# Side-chain replacements in an antibody Fv against chorismate mutase

The target is a chorismate mutase from *Actinoplanes*, possibly a single domain of the protein. The site is mostly helical and includes a short loop.

Target sequence: MSAETTTKMDQNTGAAEPLAAEEIRAIRERIDEIDQQIIDLWQERARLSQTVGKTRMASGGTRLVLSREREIVERFREALGPDGAQVALMILRAGRGPL

Starting Fv: VH: QVQLQESGPGLVKPSETLSLTCTVSGGSISSSNVELTWIRQSPGKGLEWIGHIYNGETIYYNPSLKSRLTISIDTSKTQFSLKLSSVTAADTAIYYCVRTDFESIDTIWGQGTMVTVSS VL: DIQMTQSPSSLSASVGDRVTITCQASQDVLIWVNWYQQKPGKAPKLLIYDADTLETGVPSRFSGSGSGTDFTFTISSLQPEDIATYFCQHIIMVPLAFGGGTKVEIK

The predicted pose of the binder on its target:
């Protein structure tokens, strides 16, 4: 966890002591890092997926893409539950690029 | 030319098991990218997907029917089958089998068979 | 589950008219929508797959468009033999689902 100097501490974080407030701040910083990693991976996945899509169109056609996309949706549903299927559909849309 | 034909009893009593067989001629039922599907259509209602077999191996069921539903394949007879247990009047429908080859982009429907659930 | 809401439920048009049918998916189905024609007493017949691609042997007066949640099926010039019920279907995830259908009649 990065030890960063802060100019202001929110006394209403729900912490009873300075140490608890610092722990909440550290957790928030880690969450912000994770969110940025998710954004970066999403964008990288979309670029890679668009590259594969151009190659598949040249060699395999859209029906092979369907079976792959169904598999991805099911994988996300199994791992993350029903909301995971919706996440997968959004990721697959991002992977197609501009429609 | 691929052809599909549904067969089975047209009348089934409530609480019994509906059993249908689809015979496929002129095409594979276990090849990769082949999907074998059961669909039904109630009188005056729309079409309902029941379930399908993909690649002769993986079976998917409509969750609304899954507790009563078995789909199976017999590659030696080039047939696939539907069993739906504990039927009620709500299961009265025309039942279709469908073969889709996703590689050749070929979708062939059977002509359908009417199944009536009645005492 | 993903629902397909199809409209209108029926329509009546003259020979030569342009006919438009719509389907709305409750969630993004990308391009994975089929369109079927069903004549009375017959099984459905696939006309369009992947939202906009005509099945082999289907006349060019039939077309499809759309992606995501909004899909359109068009008959550019209605013919007497086009009297039928038309259905959309998404195929991206279990359960697969059909629209409620559109009955097309000639005035």
């Amino acid at each position: 966890m990065s030890a960063e100097t802060t100019t202001k501490m929110d006394q209403n974080t729900g912490a009873a002591e300075p140490l608890a407030a610092e722990e909440i701040r550290a957790i928030r910083e880690r969450i912000d890092e994770i969110d940025q990693q998710i954004i970066d991976l999403w964008q990288e996945r979309a670029r890679l997926s668009q590259t594969v899509g151009k190659t598949r169109m040249a060699s395999g056609g859209t029906r092979l893409v369907l079976s792959r996309e169904r598999e991805i949706v099911e994988r996300f549903r199994e791992a993350l539950g029903p909301d995971g299927a919706q996440v997968a559909l959004m990721i697959l849309r991002a992977g197609r690029g501009p429609l | 030319q691929v052809q599909l034909q549904e067969s089975g009893p047209g009348l089934v009593k409530p609480s019994e098991t509906l059993s249908l067989t689809c015979t496929v001629s002129g095409g594979s039922i276990s090849s990769s990218n082949v999907e074998l599907t059961w669909i039904r259509q109630s009188p005056g209602k729309g079409l309902e997907w029941i379930g399908h077999i993909y690649n002769g191996e993986t079976i998917y069921y409509n969750p609304s029917l899954k507790s009563r539903l078995t789909i199976s394949i017999d590659t030696s007879k080039t047939q696939f089958s539907l069993k739906l247990s504990s039927v009620t009047a709500a299961d009265t429908a025309i039942y279709y089998c469908v073969r889709t080859d996703f590689e050749s982009i070929d979708t062939i429907w059977g002509q359908g068979t009417m199944v009536t659930v009645s005492s | 589950d993903i629902q397909m809401t199809q409209s209108p439920s029926s329509l009546s048009a003259s020979v030569g008219d342009r006919v438009t049918i719509t389907c709305q998916a409750s969630q993004d189905v990308l391009i994975w929508v089929n369109w079927y024609q069903q004549k009375p007493g017959k099984a459905p017949k696939l006309l369009i797959y992947d939202a906009d691609t005509l099945e082999t042997g289907v006349p060019s007066r039939f077309s499809g468009s759309g992606s995501g949640t909004d899909f359109t099926f068009t008959i550019s010039s209605l013919q007497p033999e086009d009297i039928a019920t038309y259905f959309c279907q998404h195929i991206i995830m279990v359960p697969l689902a059909f629209g409620g259908g559109t009955k097309v009649e000639i005035k």

All structures and binding outcomes here are computed predictions rather than measurements. Binder residues carry H: (heavy) or L: (light), and target residues have no prefix. Numbering is sequential along each chain.

## H: isoleucine 105 to glutamine; L: isoleucine 92 to glutamate

In the starting design, H:Ile105 rests against Arg63 and L:Ile92 against Glu69. With both replaced, the predicted grip loosens greatly, and the start remains the current lead.

No reliable pose emerges. Repulsion between L:Glu92 and Glu69 is one possible cause.

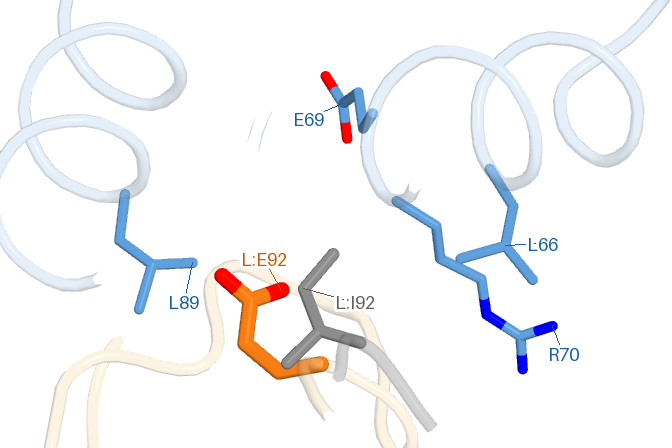
L: isoleucine 92 to glutamate, overlaid on the earlier pose near Glu69 and Leu89, with the old side chain gray, the new orange and target residues blue. These views use one predicted model apiece and draw its polar contacts as dashes; the description keeps to bonds found in a majority of the models.

## L: isoleucine 31 to glutamate, isoleucine 91 to glutamine

L:Ile31 grazes Arg96, while L:Ile91 contacts Leu66 and hydrogen-bonds through its backbone to Arg70. This variant is a stronger predicted hit and becomes the current lead.

L:Glu31 forms a salt bridge with Arg96, and L:Gln91 keeps both earlier contacts. The heavy chain gains packing on Leu64, Ser67 and Glu74, though L:Asp50 loses its bridge to Arg63. The new charge pair plausibly helps, but neither replacement is tested alone.

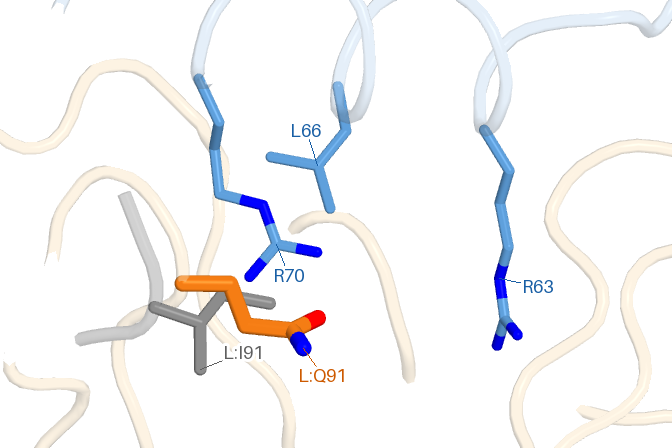
L: isoleucine 91 to glutamine, with Arg63, Leu66 and Arg70.

## L: glutamate 31 to aspartate, leucine 96 to tryptophan

L:Glu31 pairs with Arg96, and L:Leu96 only brushes Arg70. Versus the current lead, this variant is predicted to bind far more weakly and is dropped.

L:Asp31 keeps the bridge and L:Trp96 lies against Arg70, but L:Gln91 loses its contacts with Leu66 and Arg70. The bulky indole may displace the loop it shares with L:Gln91.

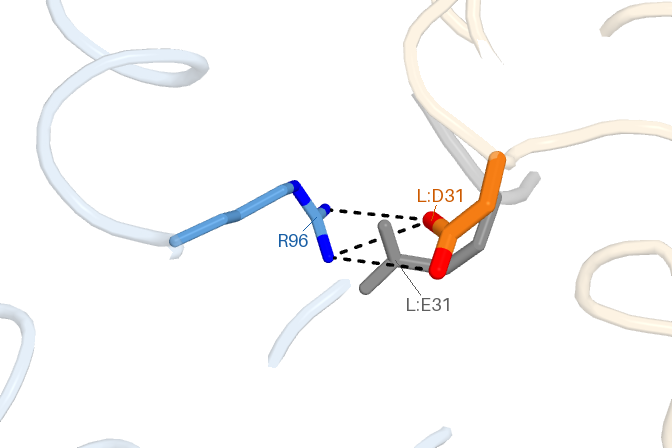
L: glutamate 31 to aspartate, beside Arg96.

## H: glutamate 35 to aspartate, tyrosine 54 to isoleucine, isoleucine 105 to valine; L: tyrosine 49 to tryptophan

H:Glu35 bridges to Arg70, H:Tyr54 hydrogen-bonds to Ser67, and H:Ile105 and L:Tyr49 touch Arg63. These replacements sharply loosen the modeled grip, so the lead stands.

The bridge survives and L:Trp49 reaches Leu66, but H:Ile54 and H:Val105 scarcely meet the target, and H:Phe102 leaves Leu66. Thinner heavy-chain packing may be responsible.

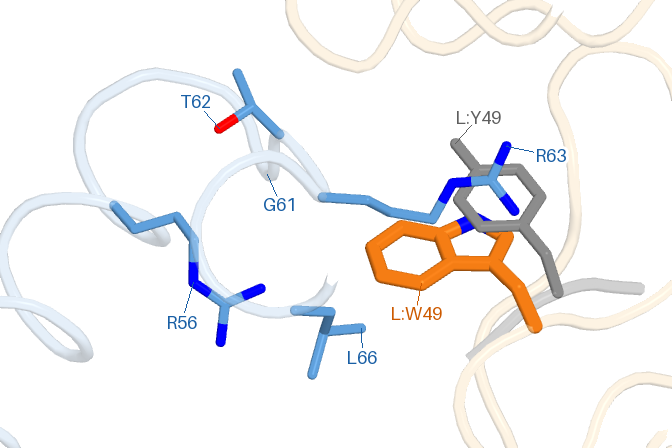
L: tyrosine 49 to tryptophan, near Thr62, Arg63 and Leu66.

## H: phenylalanine 102 to leucine, isoleucine 105 to phenylalanine; L: tryptophan 32 to tyrosine, isoleucine 92 to phenylalanine

H:Phe102 covers Arg63, Leu66 and Ser67, and H:Ile105 touches Arg63. L:Trp32 lies on Val65 and Leu66 and hydrogen-bonds to Glu69, while L:Ile92 meets Leu89. The result is a far weaker predicted hit and is set aside.

Its pose is uncertain, so contacts cannot explain the loss.

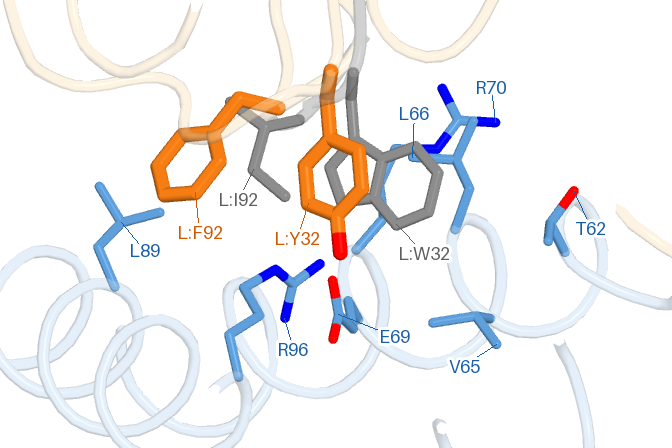
L: tryptophan 32 to tyrosine and isoleucine 92 to phenylalanine, overlaid on the earlier pose near Val65, Leu66, Glu69 and Leu89.

## H: threonine 100 to glutamate, isoleucine 105 to valine

H:Thr100 just reaches Arg63, which H:Ile105 packs against. Versus the current lead, this variant is expected to bind more strongly, and it is carried forward.

H:Glu100 bridges to Arg63 while H:Val105 keeps the packing. Arg63 also regains L:Asp50 and trades a hydrogen bond with H:Thr107 for one with L:Gln91. A guanidinium group can donate several hydrogen bonds, so this cluster of acceptors probably suits it.

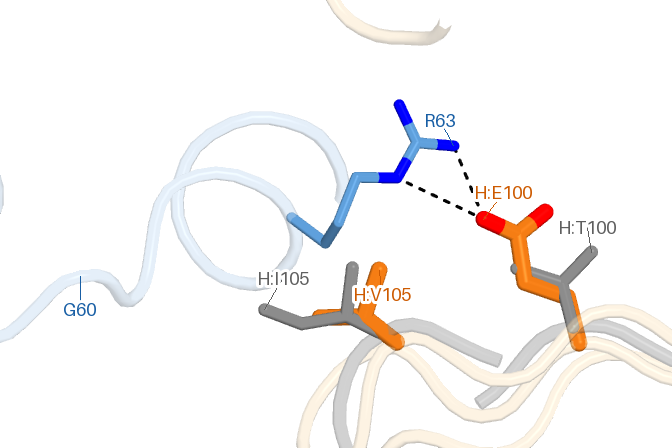
H: threonine 100 to glutamate and isoleucine 105 to valine, with Gly60 and Arg63.

## H: tyrosine 54 to phenylalanine, tyrosine 60 to glycine, phenylalanine 102 to asparagine; L: isoleucine 92 to leucine

H:Tyr54 touches Ser67 and H:Tyr60 touches Glu74. H:Phe102 spans Arg63, Ser67 and Arg70, and L:Ile92 spans Glu69, Val73 and Leu89. Altering all four greatly loosens the computed grip, and the lead is unchanged.

The binder cannot be placed with confidence. Removing two aromatic rings may cost too much contact surface.

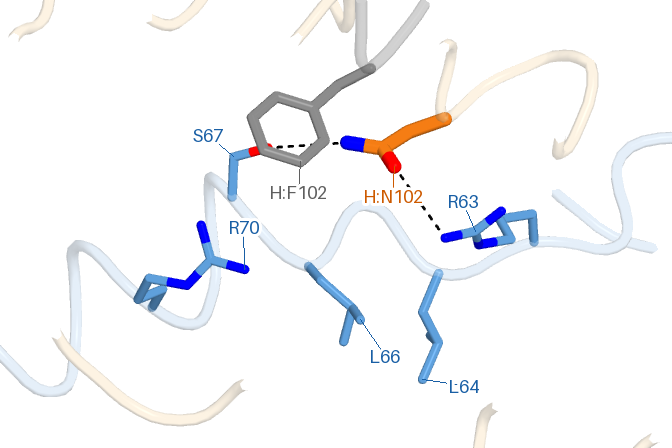
H: phenylalanine 102 to asparagine, near Arg63, Ser67 and Arg70.

## H: phenylalanine 102 to serine; L: glutamine 27 to lysine, tyrosine 49 to tryptophan, aspartate 50 to tyrosine

H:Phe102 and L:Tyr49 lie against Arg63, L:Asp50 pairs with it, and L:Gln27 hydrogen-bonds to Gln86. This binder is a much weaker predicted hit and is discarded.

H:Ser102 hardly reaches Ser67, and L:Lys27 has no stable partner. L:Trp49 adds Thr62 and L:Tyr50 bonds to Arg96, but Arg63 loses both salt bridges and its bond to L:Gln91. Dismantling that cluster likely outweighs the gains.

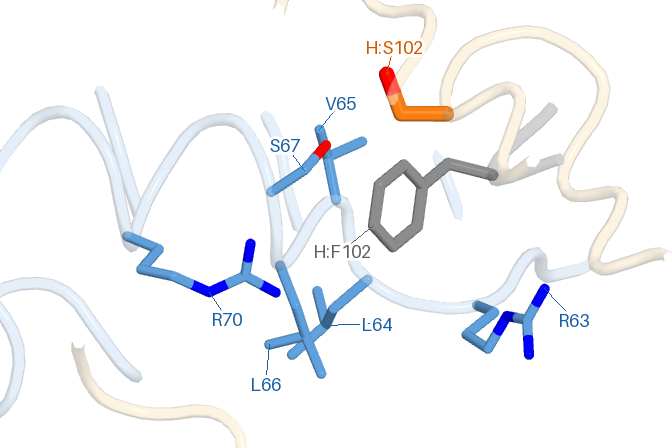
H: phenylalanine 102 to serine, with Arg63, Ser67 and Arg70.

## H: asparagine 33 to threonine, phenylalanine 102 to tryptophan

H:Asn33 touches Leu64, and H:Phe102 sits across Arg63, Ser67 and Arg70. Against the current lead, predicted binding is far weaker, and neither replacement is kept.

There is no dependable pose. Tryptophan may be too large here, although H:Thr33 could also be responsible.

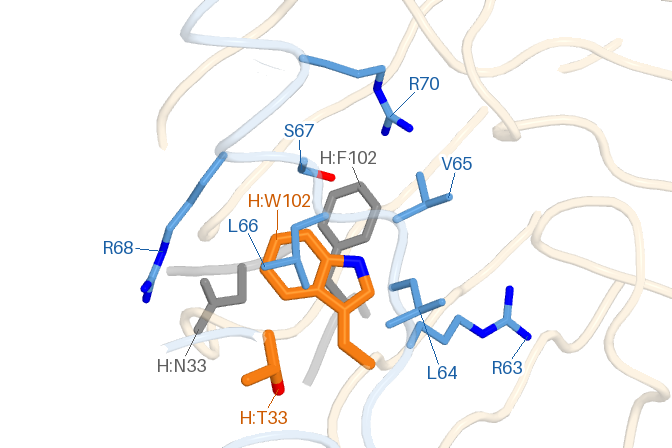
H: asparagine 33 to threonine and phenylalanine 102 to tryptophan, near Arg63, Leu64, Ser67 and Arg70.

## H: tyrosine 54 to glutamine; L: glutamate 31 to glutamine, aspartate 50 to tryptophan, methionine 93 to tryptophan

H:Tyr54 contacts Ser67 and L:Met93 contacts Val73, while L:Glu31 and L:Asp50 pair with Arg96 and Arg63, respectively. The replacements leave the modeled grip far looser, and the lead holds.

The pose is unresolved, but removing two acids that face arginines is a plausible cost.

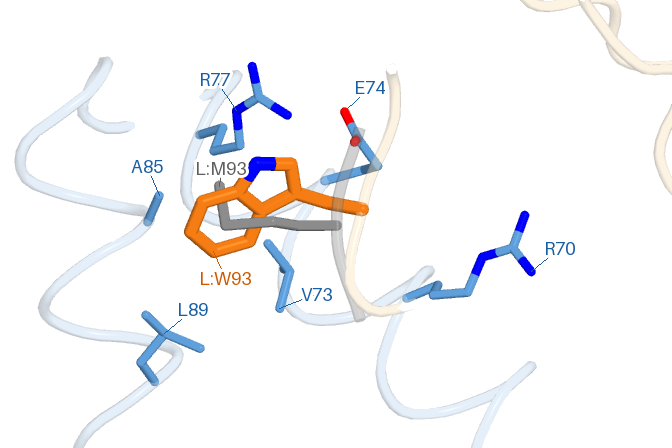
L: methionine 93 to tryptophan, near Val73, Arg77 and Ala85.

## H: asparagine 33 to histidine, phenylalanine 102 to glutamine

In the lead, H:Asn33 meets Leu64, and H:Phe102 meets Arg63, Ser67 and Arg70. The variant is a far weaker computed hit and is not retained.

H:Gln102 hydrogen-bonds to Ser67, but H:His33 makes no lasting contact, and Arg63 loses H:Glu100 and H:Val105. The phenyl ring may help hold its loop against Arg63 in a way that new polar bonds do not.

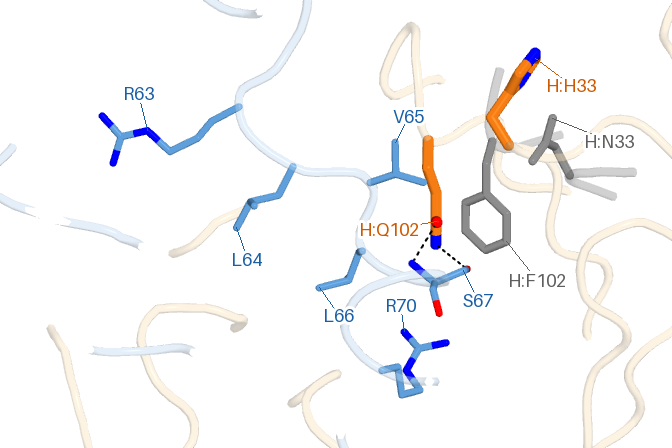
H: asparagine 33 to histidine and phenylalanine 102 to glutamine, with Arg63, Leu64 and Ser67.

## H: histidine 52 to aspartate; L: glutamine 27 to serine, glutamate 31 to tyrosine, valine 94 to lysine

H:His52 grazes Arg70, L:Gln27 bonds to Gln86, L:Glu31 pairs with Arg96, and the L:Val94 backbone bonds to Arg77. This variant is expected to bind more weakly than the current lead, which stays.

Both hydrogen bonds persist, but H:Asp52 finds no steady partner, L:Tyr31 only packs against Arg96, and L:Lys94 puts positive charge beside Arg70. Poorer charge matching is the likely explanation.

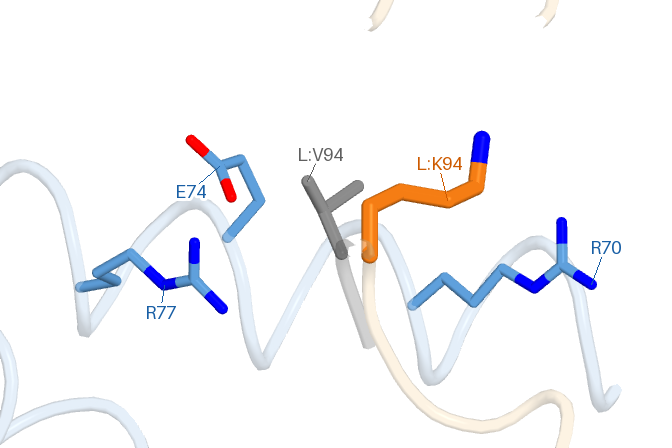
L: valine 94 to lysine, with Arg70, Glu74 and Arg77.

## H: tyrosine 54 to phenylalanine, glutamate 103 to arginine; L: valine 94 to asparagine, leucine 96 to glutamate

H:Tyr54 touches Ser67, H:Glu103 touches Leu64, the L:Val94 backbone bonds to Arg77, and L:Leu96 brushes Arg70. Together the replacements tighten the predicted grip, giving a new lead.

L:Glu96 bridges to Arg70. H:Phe54 and L:Asn94 preserve the earlier contacts, and H:Arg103 only skims the target. Nearby, H:Phe102 gains a backbone-to-backbone hydrogen bond with Arg63, and H:Val105 reaches Thr62. The added bridge and closer loop contact may both contribute.

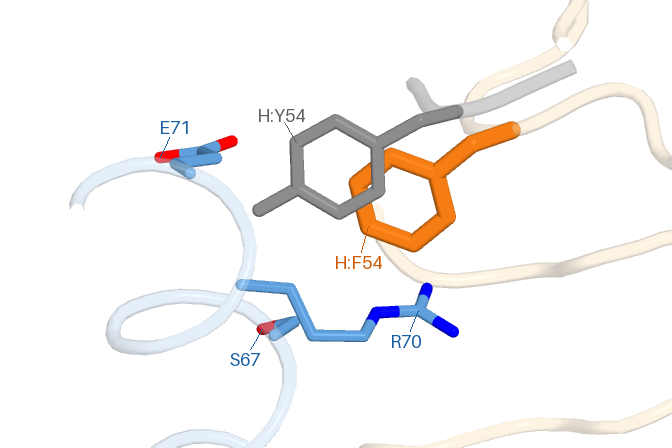
H: tyrosine 54 to phenylalanine, near Ser67, Arg70 and Glu71.

## L: asparagine 34 to glutamate, glutamine 91 to phenylalanine

L:Asn34 lightly touches Arg63, while L:Gln91 hydrogen-bonds to it and contacts Leu66. This binder is a weaker predicted hit, so the lead remains.

L:Glu34 adds a bridge to Arg63, and L:Phe91 keeps Leu66 but loses the hydrogen bond. H:Val105 leaves Thr62 and L:Met93 leaves Val73. Another acid may offer little to an arginine that is already well paired.

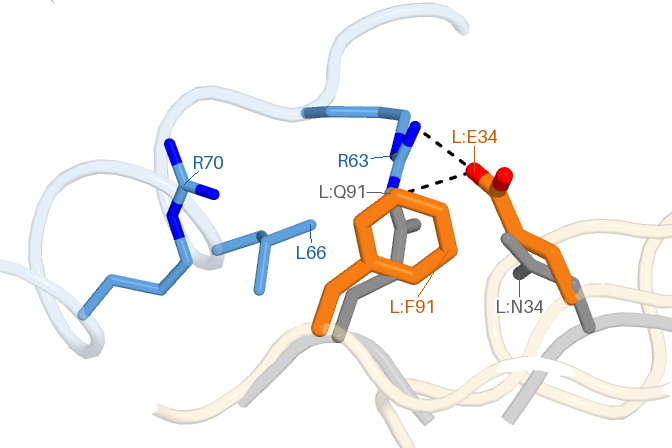
L: asparagine 34 to glutamate and glutamine 91 to phenylalanine, with Arg63, Leu66 and Arg70.

## H: tyrosine 60 to asparagine; L: isoleucine 92 to tryptophan

H:Tyr60 rests on Glu74, and L:Ile92 on Glu69, Val73 and Leu89. Versus the current lead, this variant is modeled as the weaker binder and is dropped.

L:Trp92 additionally reaches Arg70 and Leu92, but H:Asn60 disengages and L:Asn94 loses its backbone bond to Arg77. The extra packing apparently does not repay those losses.

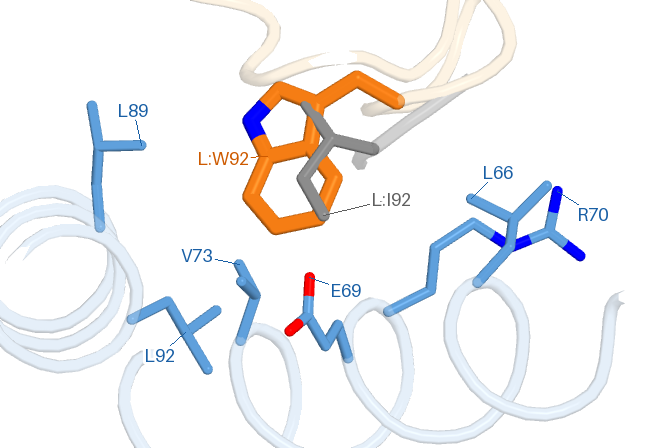
L: isoleucine 92 to tryptophan, near Glu69, Val73, Leu89 and Leu92.

## The final design

The best design overall carries H:Phe54, H:Glu100, H:Arg103, H:Val105, L:Glu31, L:Gln91, L:Asn94 and L:Glu96. It is predicted to bind far better than the start, with a confidently modeled interface.

Final Fv: VH: QVQLQESGPGLVKPSETLSLTCTVSGGSISSSNVELTWIRQSPGKGLEWIGHIFNGETIYYNPSLKSRLTISIDTSKTQFSLKLSSVTAADTAIYYCVREDFRSVDTIWGQGTMVTVSS VL: DIQMTQSPSSLSASVGDRVTITCQASQDVLEWVNWYQQKPGKAPKLLIYDADTLETGVPSRFSGSGSGTDFTFTISSLQPEDIATYFCQHQIMNPEAFGGGTKVEIK

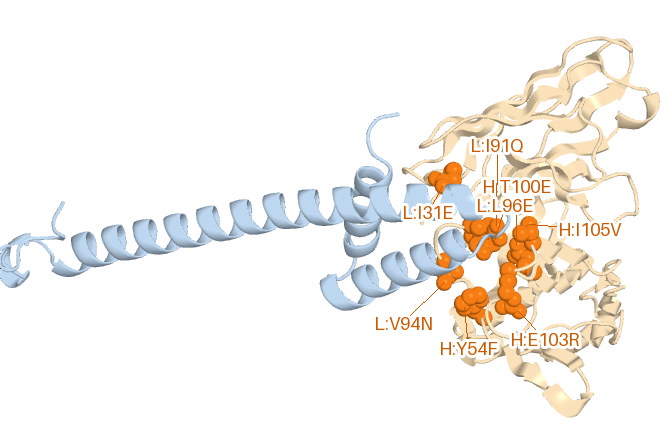
The final complex, with the target pale blue, the binder pale orange and side chains that differ from the start as orange spheres.

## What this target wants from a binder

The predictions favor acids facing the target's arginines: H:Glu100 and L:Asp50 at Arg63, H:Glu35 and L:Glu96 at Arg70, L:Asp28 at Arg93, and L:Glu31 at Arg96. Every improvement includes a glutamate replacing a residue that only grazed an arginine, although no replacement is tested alone.

For packing, they favor phenylalanine at H:102, as every variant replacing it fares far worse. They also favor keeping L:Trp32 over Val65 and Leu66, aromatic rings at H:54 and H:60, compact branched side chains at H:105 and L:92, and a hydrogen-bonding glutamine at L:91.

They disfavor variants that put like charges together near Glu69 or Arg70, remove paired acids, or introduce tryptophan into this interface. Extra contacts are no guarantee: a further acid at Arg63, gained while a hydrogen bond and packing are lost, still gives weaker predicted binding.